The target was a DUF3331 domain-containing protein from Comamonadaceae.

Target sequence: MSKLLSINARPSDGLASLTVRDSGELYSGQLWSKCKARKSGVCDASGERYRPGAEIYRPVGNSRNRSMRILAALIDNT

Starting nanobody, numbered sequentially along the chain: DVQLQASGGGSVQAGGSLRLSCVASQNLSPGTIMGWYRQVPGSQRERVALIKNRLQIYAGSVEGRFTISRDNAKNSIYLQMNNLKPEDSAVYYCRANSGGDYWGQGTQVTVSS

Structure prediction before any mutation:
Amino acid sequence: MSKLLSINARPSDGLASLTVRDSGELYSGQLWSKCKARKSGVCDASGERYRPGAEIYRPVGNSRNRSMRILAALIDNT
Amino acid sequence: DVQLQASGGGSVQAGGSLRLSCVASQNLSPGTIMGWYRQVPGSQRERVALIKNRLQIYAGSVEGRFTISRDNAKNSIYLQMNNLKPEDSAVYYCRANSGGDYWGQGTQVTVSS
């Protein structure tokens, strides 16, 4: 099951409001920001691996799902 | 070079349904990112739905009303649009990102109150 349910808004370049589910908990309209990965990881939406330097989104702030990462290609409108 | 042909647009009353089709000129893998975008005159195109493998992602404004799907045997993606609203009126474009960025010519959807 995909953890990314919808993209609610893109208030500015590099910011997105996402609705995601993690460990049964729903995060509705959560603010996420784009950055370059410092470490290898796995995209929480697609399951794809990524390497350092990949563009990814992560939750802004200190939420319980703050370790989630999603590849920017799945979020960006381009 | 991939060519995309979008069809299925039309005029409907609010609450109605339409199904858009987009046929690719060649076989695209299920891992290819494909999607539907829409544009109203004077605005930028906005992504409505994206499909990659089994992953389907929607704009919040259409979530629960629109469904994107793929038929790999027909090199096609579809957008089932239910419970249409006047604000869904736009030109709808399909897109494929496969070694390049490819766009269909668009199909007009008009929803009247």

All structures and outcomes described here were predicted by computer, and none was measured.

## Mutant 1: Q56→F

Replacing Q56 with phenylalanine in the binder's CDR2 sent computed binding down. The glutamine had only grazed target L4, and the mutant could not be placed on the target with confidence. So slight a contact did not explain the loss, and the starting design was kept.

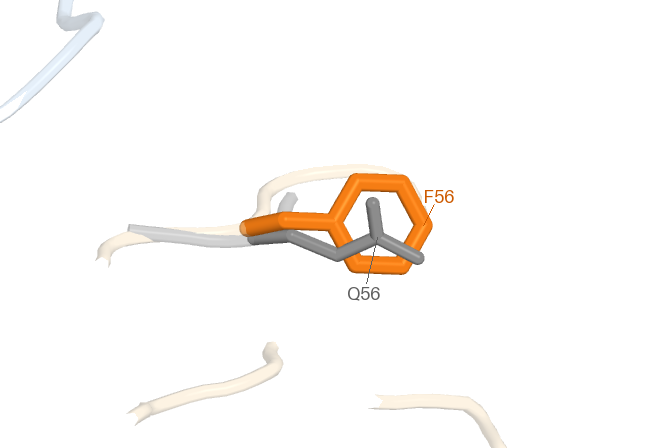
Binder Q56→F, with no target residue near enough to draw; close-ups show the old side chain in gray, the new one in orange and target residues in blue. Only one of the repeated predictions is pictured each time, with dashes for its possible hydrogen bonds; the discussion ignores those that don't recur across predictions.

## Mutant 2: K52→N and R95→L

This pair, in CDR2 and CDR3, came out behind the starting design in the prediction. Binder K52 had formed a salt bridge with target E48, and binder R95 had hydrogen-bonded to the backbone of target T78. Asparagine has no charge and leucine has no side-chain donor, so either replacement could have contributed. No reliable complex emerged.

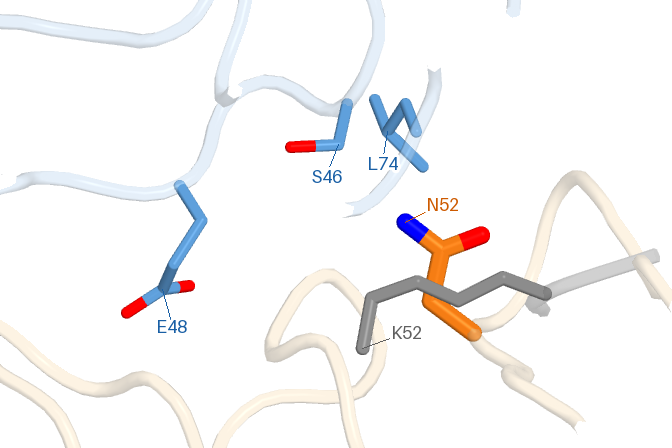
Binder K52→N, with target S46, E48 and L74.

## Mutant 3: L55→V

Computed binding went down with L55→V in CDR2. The leucine had lain against target S2, A45, S46 and L74, linking several separate stretches of the chain. The mutant's placement was uncertain, but the shorter valine may have been unable to span that surface.

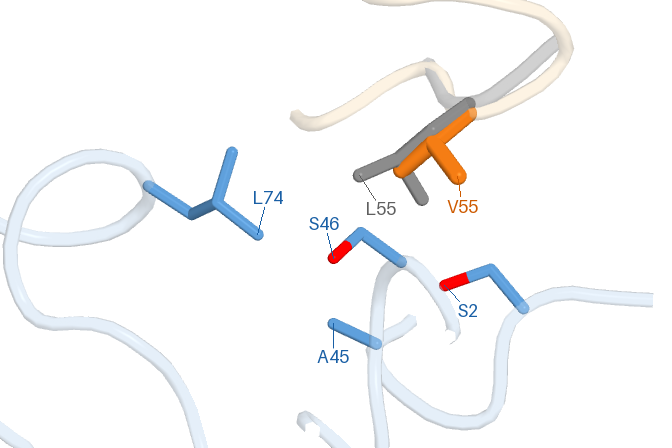
Binder L55→V, with target S2, A45, S46 and L74.

## Mutant 4: I57→L

The CDR2 replacement I57→L fell behind in the prediction. The isoleucine had packed against a hydrophobic patch formed by L4 and I7 of the target's strand and L74 of its helix. Leucine is the same size but branches farther from the backbone, so the lack of a dependable complex suggested that shape mattered here.

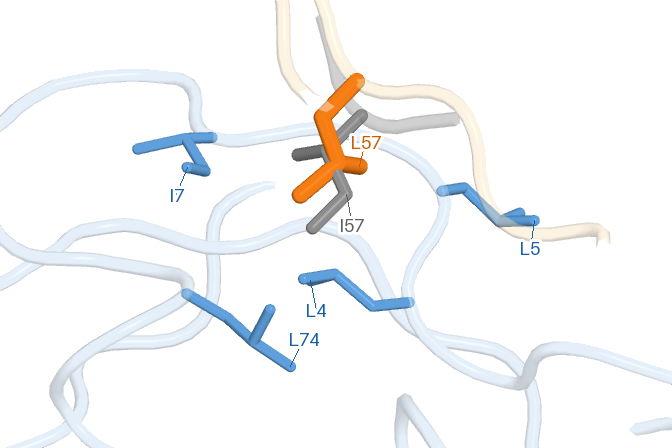
Binder I57→L, with target L4, L5, I7 and L74.

## Mutant 5: L55→E

With glutamate in place of L55, computed binding went down, and the binder found no convincing position. The leucine's target neighbors had included the nonpolar A45 and L74. Burying a carboxylate there would probably have cost it its surrounding water without supplying a positive partner.

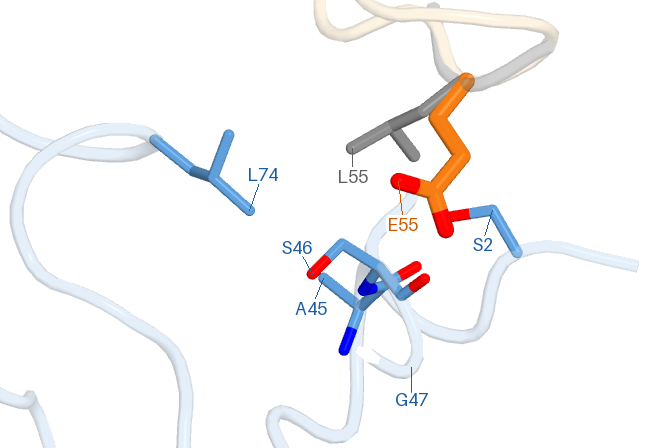
Binder L55→E, laid onto the earlier design's pose, with target S2, A45, S46, G47 and L74.

## Mutant 6: Y58→E

Y58→E, also in CDR2, came out behind in the prediction. The tyrosine had made a backbone-to-backbone hydrogen bond with target I7. Glutamate could in principle make the same bond, yet the modelled complex was unreliable. Perhaps the tyrosine side chain had helped hold the backbone in position.

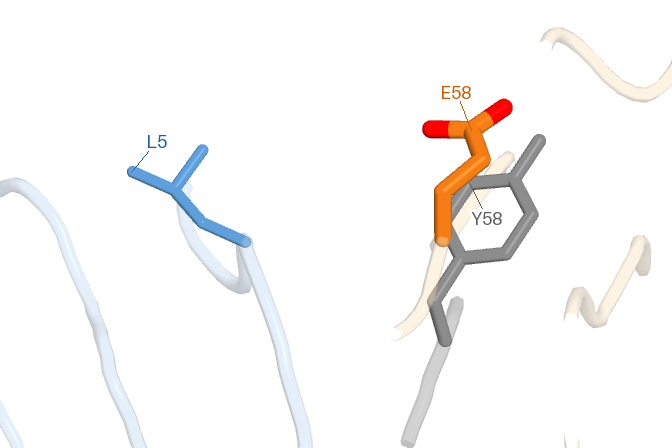
Binder Y58→E, with target L5.

## Mutant 7: Y58→Q and R95→T

Together, these replacements brought computed binding down. They altered the binder residues that had bonded to the backbone of target I7 and T78, and left the arrangement of the chains in doubt. Glutamine lacks tyrosine's ring and threonine lacks arginine's reach, but their effects could not be separated.

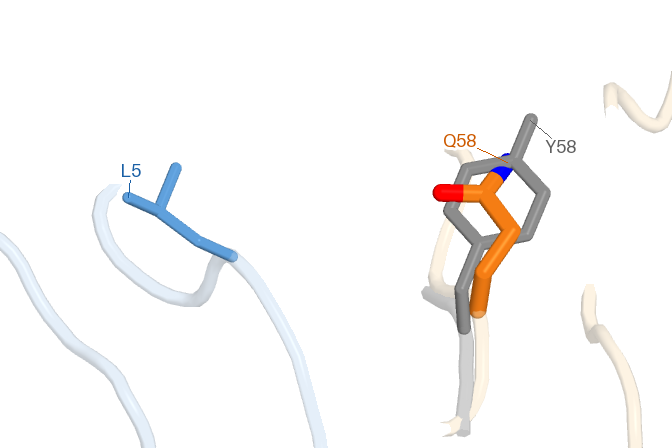
Binder Y58→Q, laid onto the earlier design's pose, with target L5.

## Mutant 8: L55→I and Y58→F

The prediction put this double mutant behind the starting design. Both replacements were conservative: one moved the branch of the side chain that had touched target A45, S46 and L74, and the other removed a hydroxyl from the residue paired with target I7. Even so, no trustworthy complex formed, and neither could be blamed individually.

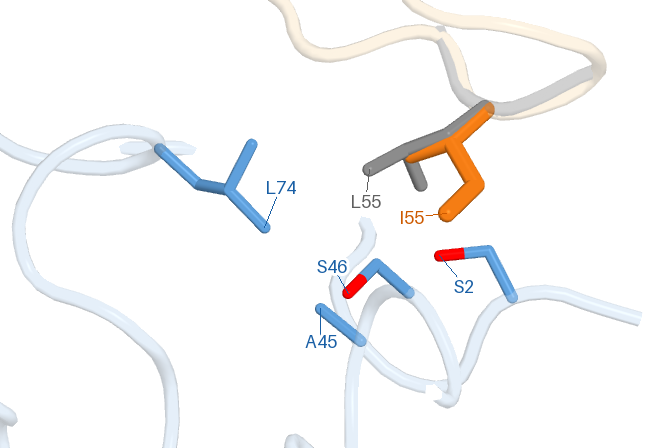
Binder L55→I, laid onto the earlier design's pose, with target S2, A45, S46 and L74.

## Mutant 9: I57→F

Computed binding went down when I57 became phenylalanine. An aromatic ring suits hydrophobic neighbors such as target L4, I7 and L74, but it may have been too broad for the space the isoleucine had filled. The new contacts could not be established.

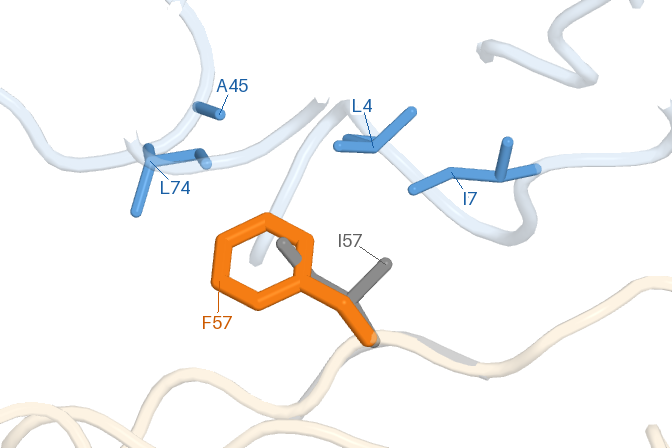
Binder I57→F, laid onto the earlier design's pose, with target L4, I7, A45 and L74.

## Mutant 10: Y58→I

Y58→I left the binder behind in the prediction, without a well-defined position on the target. Isoleucine generally favors the extended backbone suited to pairing with a strand residue such as target I7. That tendency was apparently no substitute for tyrosine, and the starting design remained the best so far.

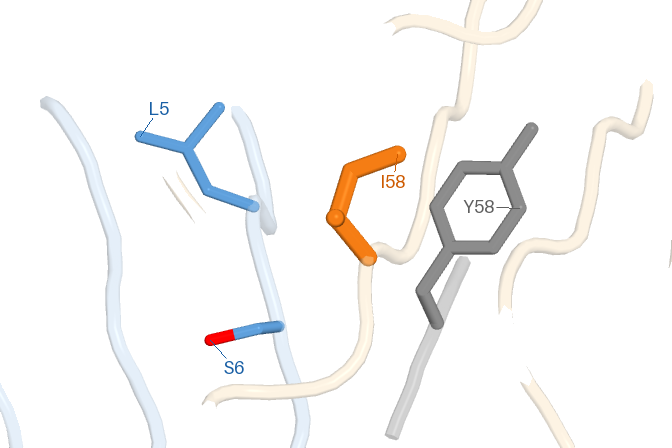
Binder Y58→I, with target L5 and S6.

## Mutant 11: A59→L

Computed binding went up with A59→L in CDR2. Alanine and leucine alike only brushed target I7, so the contacts did not account for the gain. The larger side chain might have steadied this segment of the binder. The mutant became the best design so far, and L59 was carried forward.

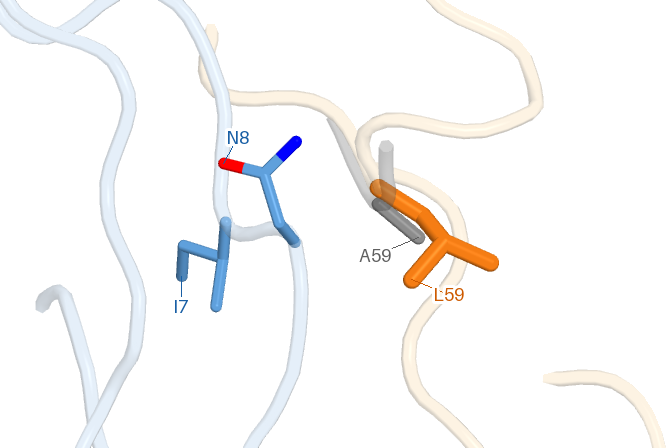
Binder A59→L, with target I7 and N8.

## Mutant 12: Y58→P

Adding Y58→P put the mutant far behind the best design so far in the prediction, with no credible complex. The tyrosine's backbone had been hydrogen-bonded to that of target I7. Proline lacks an amide hydrogen and restricts the chain's angles, so it probably disrupted the pairing. Tyrosine was retained.

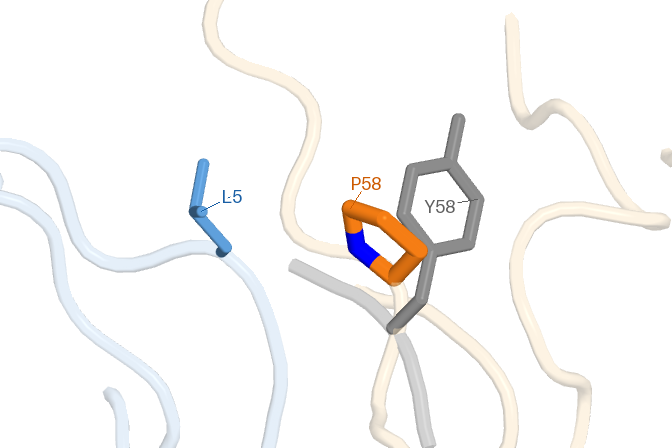
Binder Y58→P, laid onto the earlier design's pose, with target L5.

## Mutant 13: I57→V

On the design carrying L59, I57→V sent computed binding down. Valine, one carbon smaller, still packed against target L4 and I7 but no longer reached L74. Binder L55 also lost touch with target S46. The packing seemed to have loosened, and the mutant was set aside.

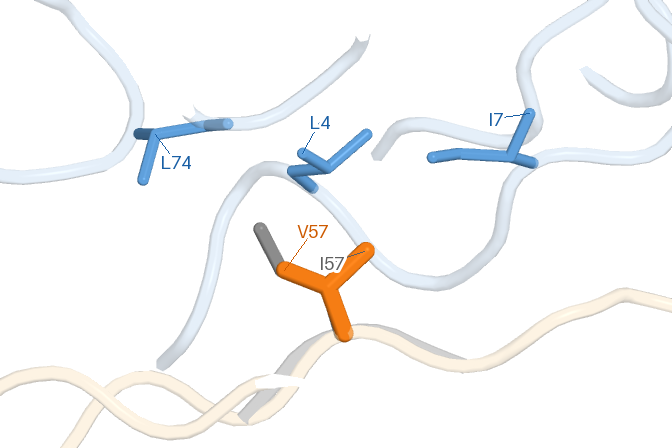
Binder I57→V, with target L4, I7 and L74.

## Mutant 14: I57→V and R95→K

This combination came out far ahead of the best design so far in the prediction. V57 packed against target L5 instead of the isoleucine's partners, L4, I7 and L74, and binder Y58 gained a backbone hydrogen bond with L5. K95 kept the arginine's bond to the backbone of target T78 but gave up its packing there. Binder framework residue Y37 now both packed against T78 and hydrogen-bonded to its backbone.

Only R95→K distinguished this mutant from the previous one, so lysine made the difference when valine was present. Its slimmer tip may have made room for Y37. Whether it needed the valine was not tested, and both were carried forward.

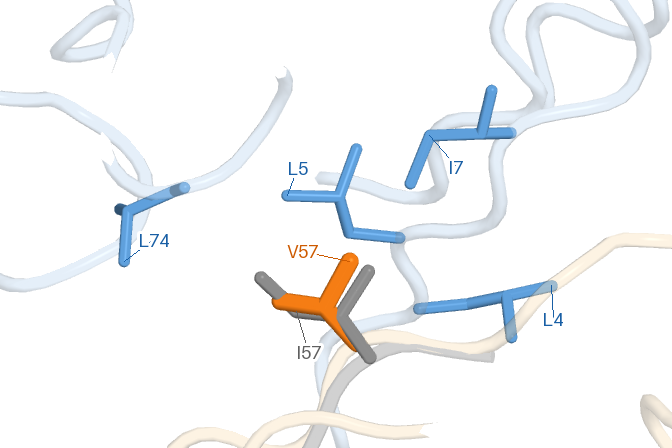
Binder I57→V, with target L4, L5, I7 and L74.

## Mutant 15: L50→A

Trimming L50 to alanine in CDR2 brought computed binding down from the best design so far. The leucine had rested on target L74, whereas alanine made no consistent contact. Binder framework residue R47 also lost its hydrogen bond to the backbone of target D76. L50, which was kept, thus appeared to help seat the end of the target's helix.

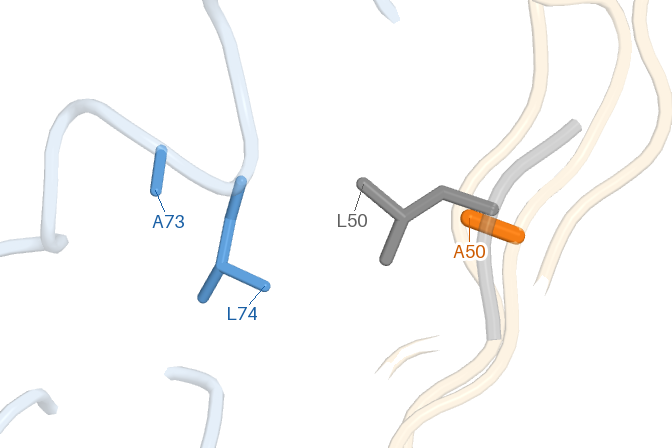
Binder L50→A, with target A73 and L74.

## Mutant 16: L55→H and Y58→R

Computed binding went down sharply with this pair, and the complex became uncertain. Binder L55 had packed against target A45, S46 and L74, while Y58 had paired with the backbone of target L5 and I7. A polar ring and a positive charge may both have suited these surroundings poorly, though neither was tested alone. Both were discarded.

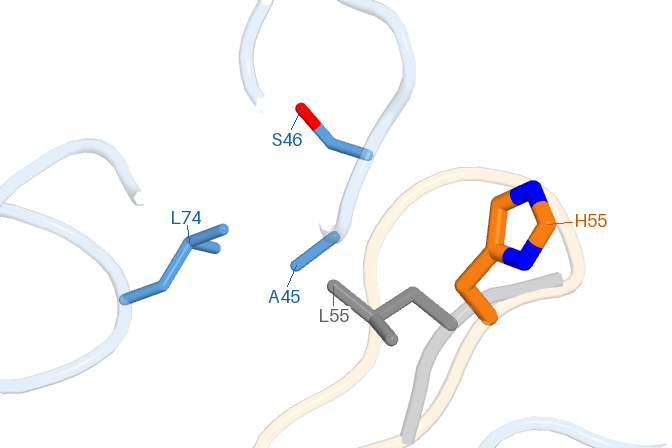
Binder L55→H, laid onto the earlier design's pose, with target A45, S46 and L74.

## Mutant 17: Q56→F

Made on the design carrying V57, L59 and K95, Q56→F came out ahead in the prediction. The glutamine had scarcely met target L5, but phenylalanine packed against target S2 and made backbone hydrogen bonds with K3 and L5. Binder R54 gained packing with target M1 and a backbone bond with K3, and binder L55 also packed against K3. The salt bridge between binder K52 and target E48 was lost.

The longer strand pairing probably outweighed that loss. The same replacement had lowered computed binding in mutant 1, so its benefit seemed to depend on the replacements made since.

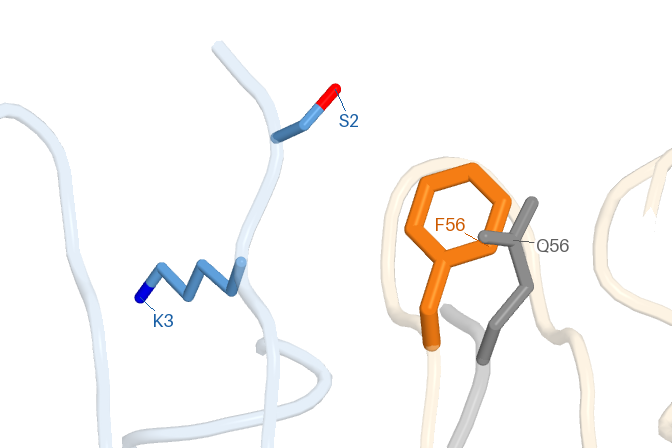
Binder Q56→F, with target S2 and K3.

## What the predictions favored

Mutant 17 was the best design overall. With Q56→F, I57→V, A59→L and R95→K, it came out far ahead of the start in the prediction, and its interface was modelled with confidence.

Final sequence: DVQLQASGGGSVQAGGSLRLSCVASQNLSPGTIMGWYRQVPGSQRERVALIKNRLFVYLGSVEGRFTISRDNAKNSIYLQMNNLKPEDSAVYYCKANSGGDYWGQGTQVTVSS

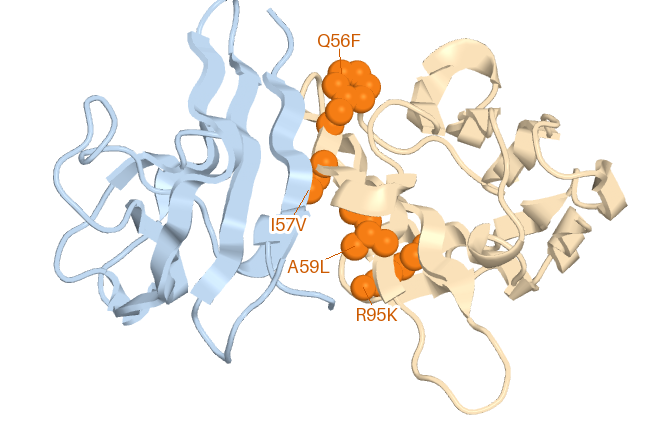
The whole final complex, with the target in pale blue, the binder in pale orange and the side chains that differ from the start as orange spheres.

The predictions favored a binder that paired with the target's first strand, joining the backbone of binder R54, F56, Y58 and G60 to that of target K3, L5 and I7. Along this stretch, they preferred tyrosine at 58, which packed against target L4, and leucine at 59. A compact valine at 57 and an aromatic ring at 56 were favorable only alongside other replacements.

Target L74 called for hydrophobic cover from binder L50 and L55, the latter also reaching target K3, A45 and S46. The end of the target chain called for hydrogen bonds: binder R47 held the backbone of A73 and L74, binder R45 and R47 engaged N77, and the hydroxyl-bearing Y37 and slender K95 held T78. The salt bridge to target E48 was dispensable in the final design.

The changes to avoid, by these predictions, were shortening binder L50 or L55, placing a negative charge at 55, putting leucine or phenylalanine at 57, and replacing Y58, especially with proline.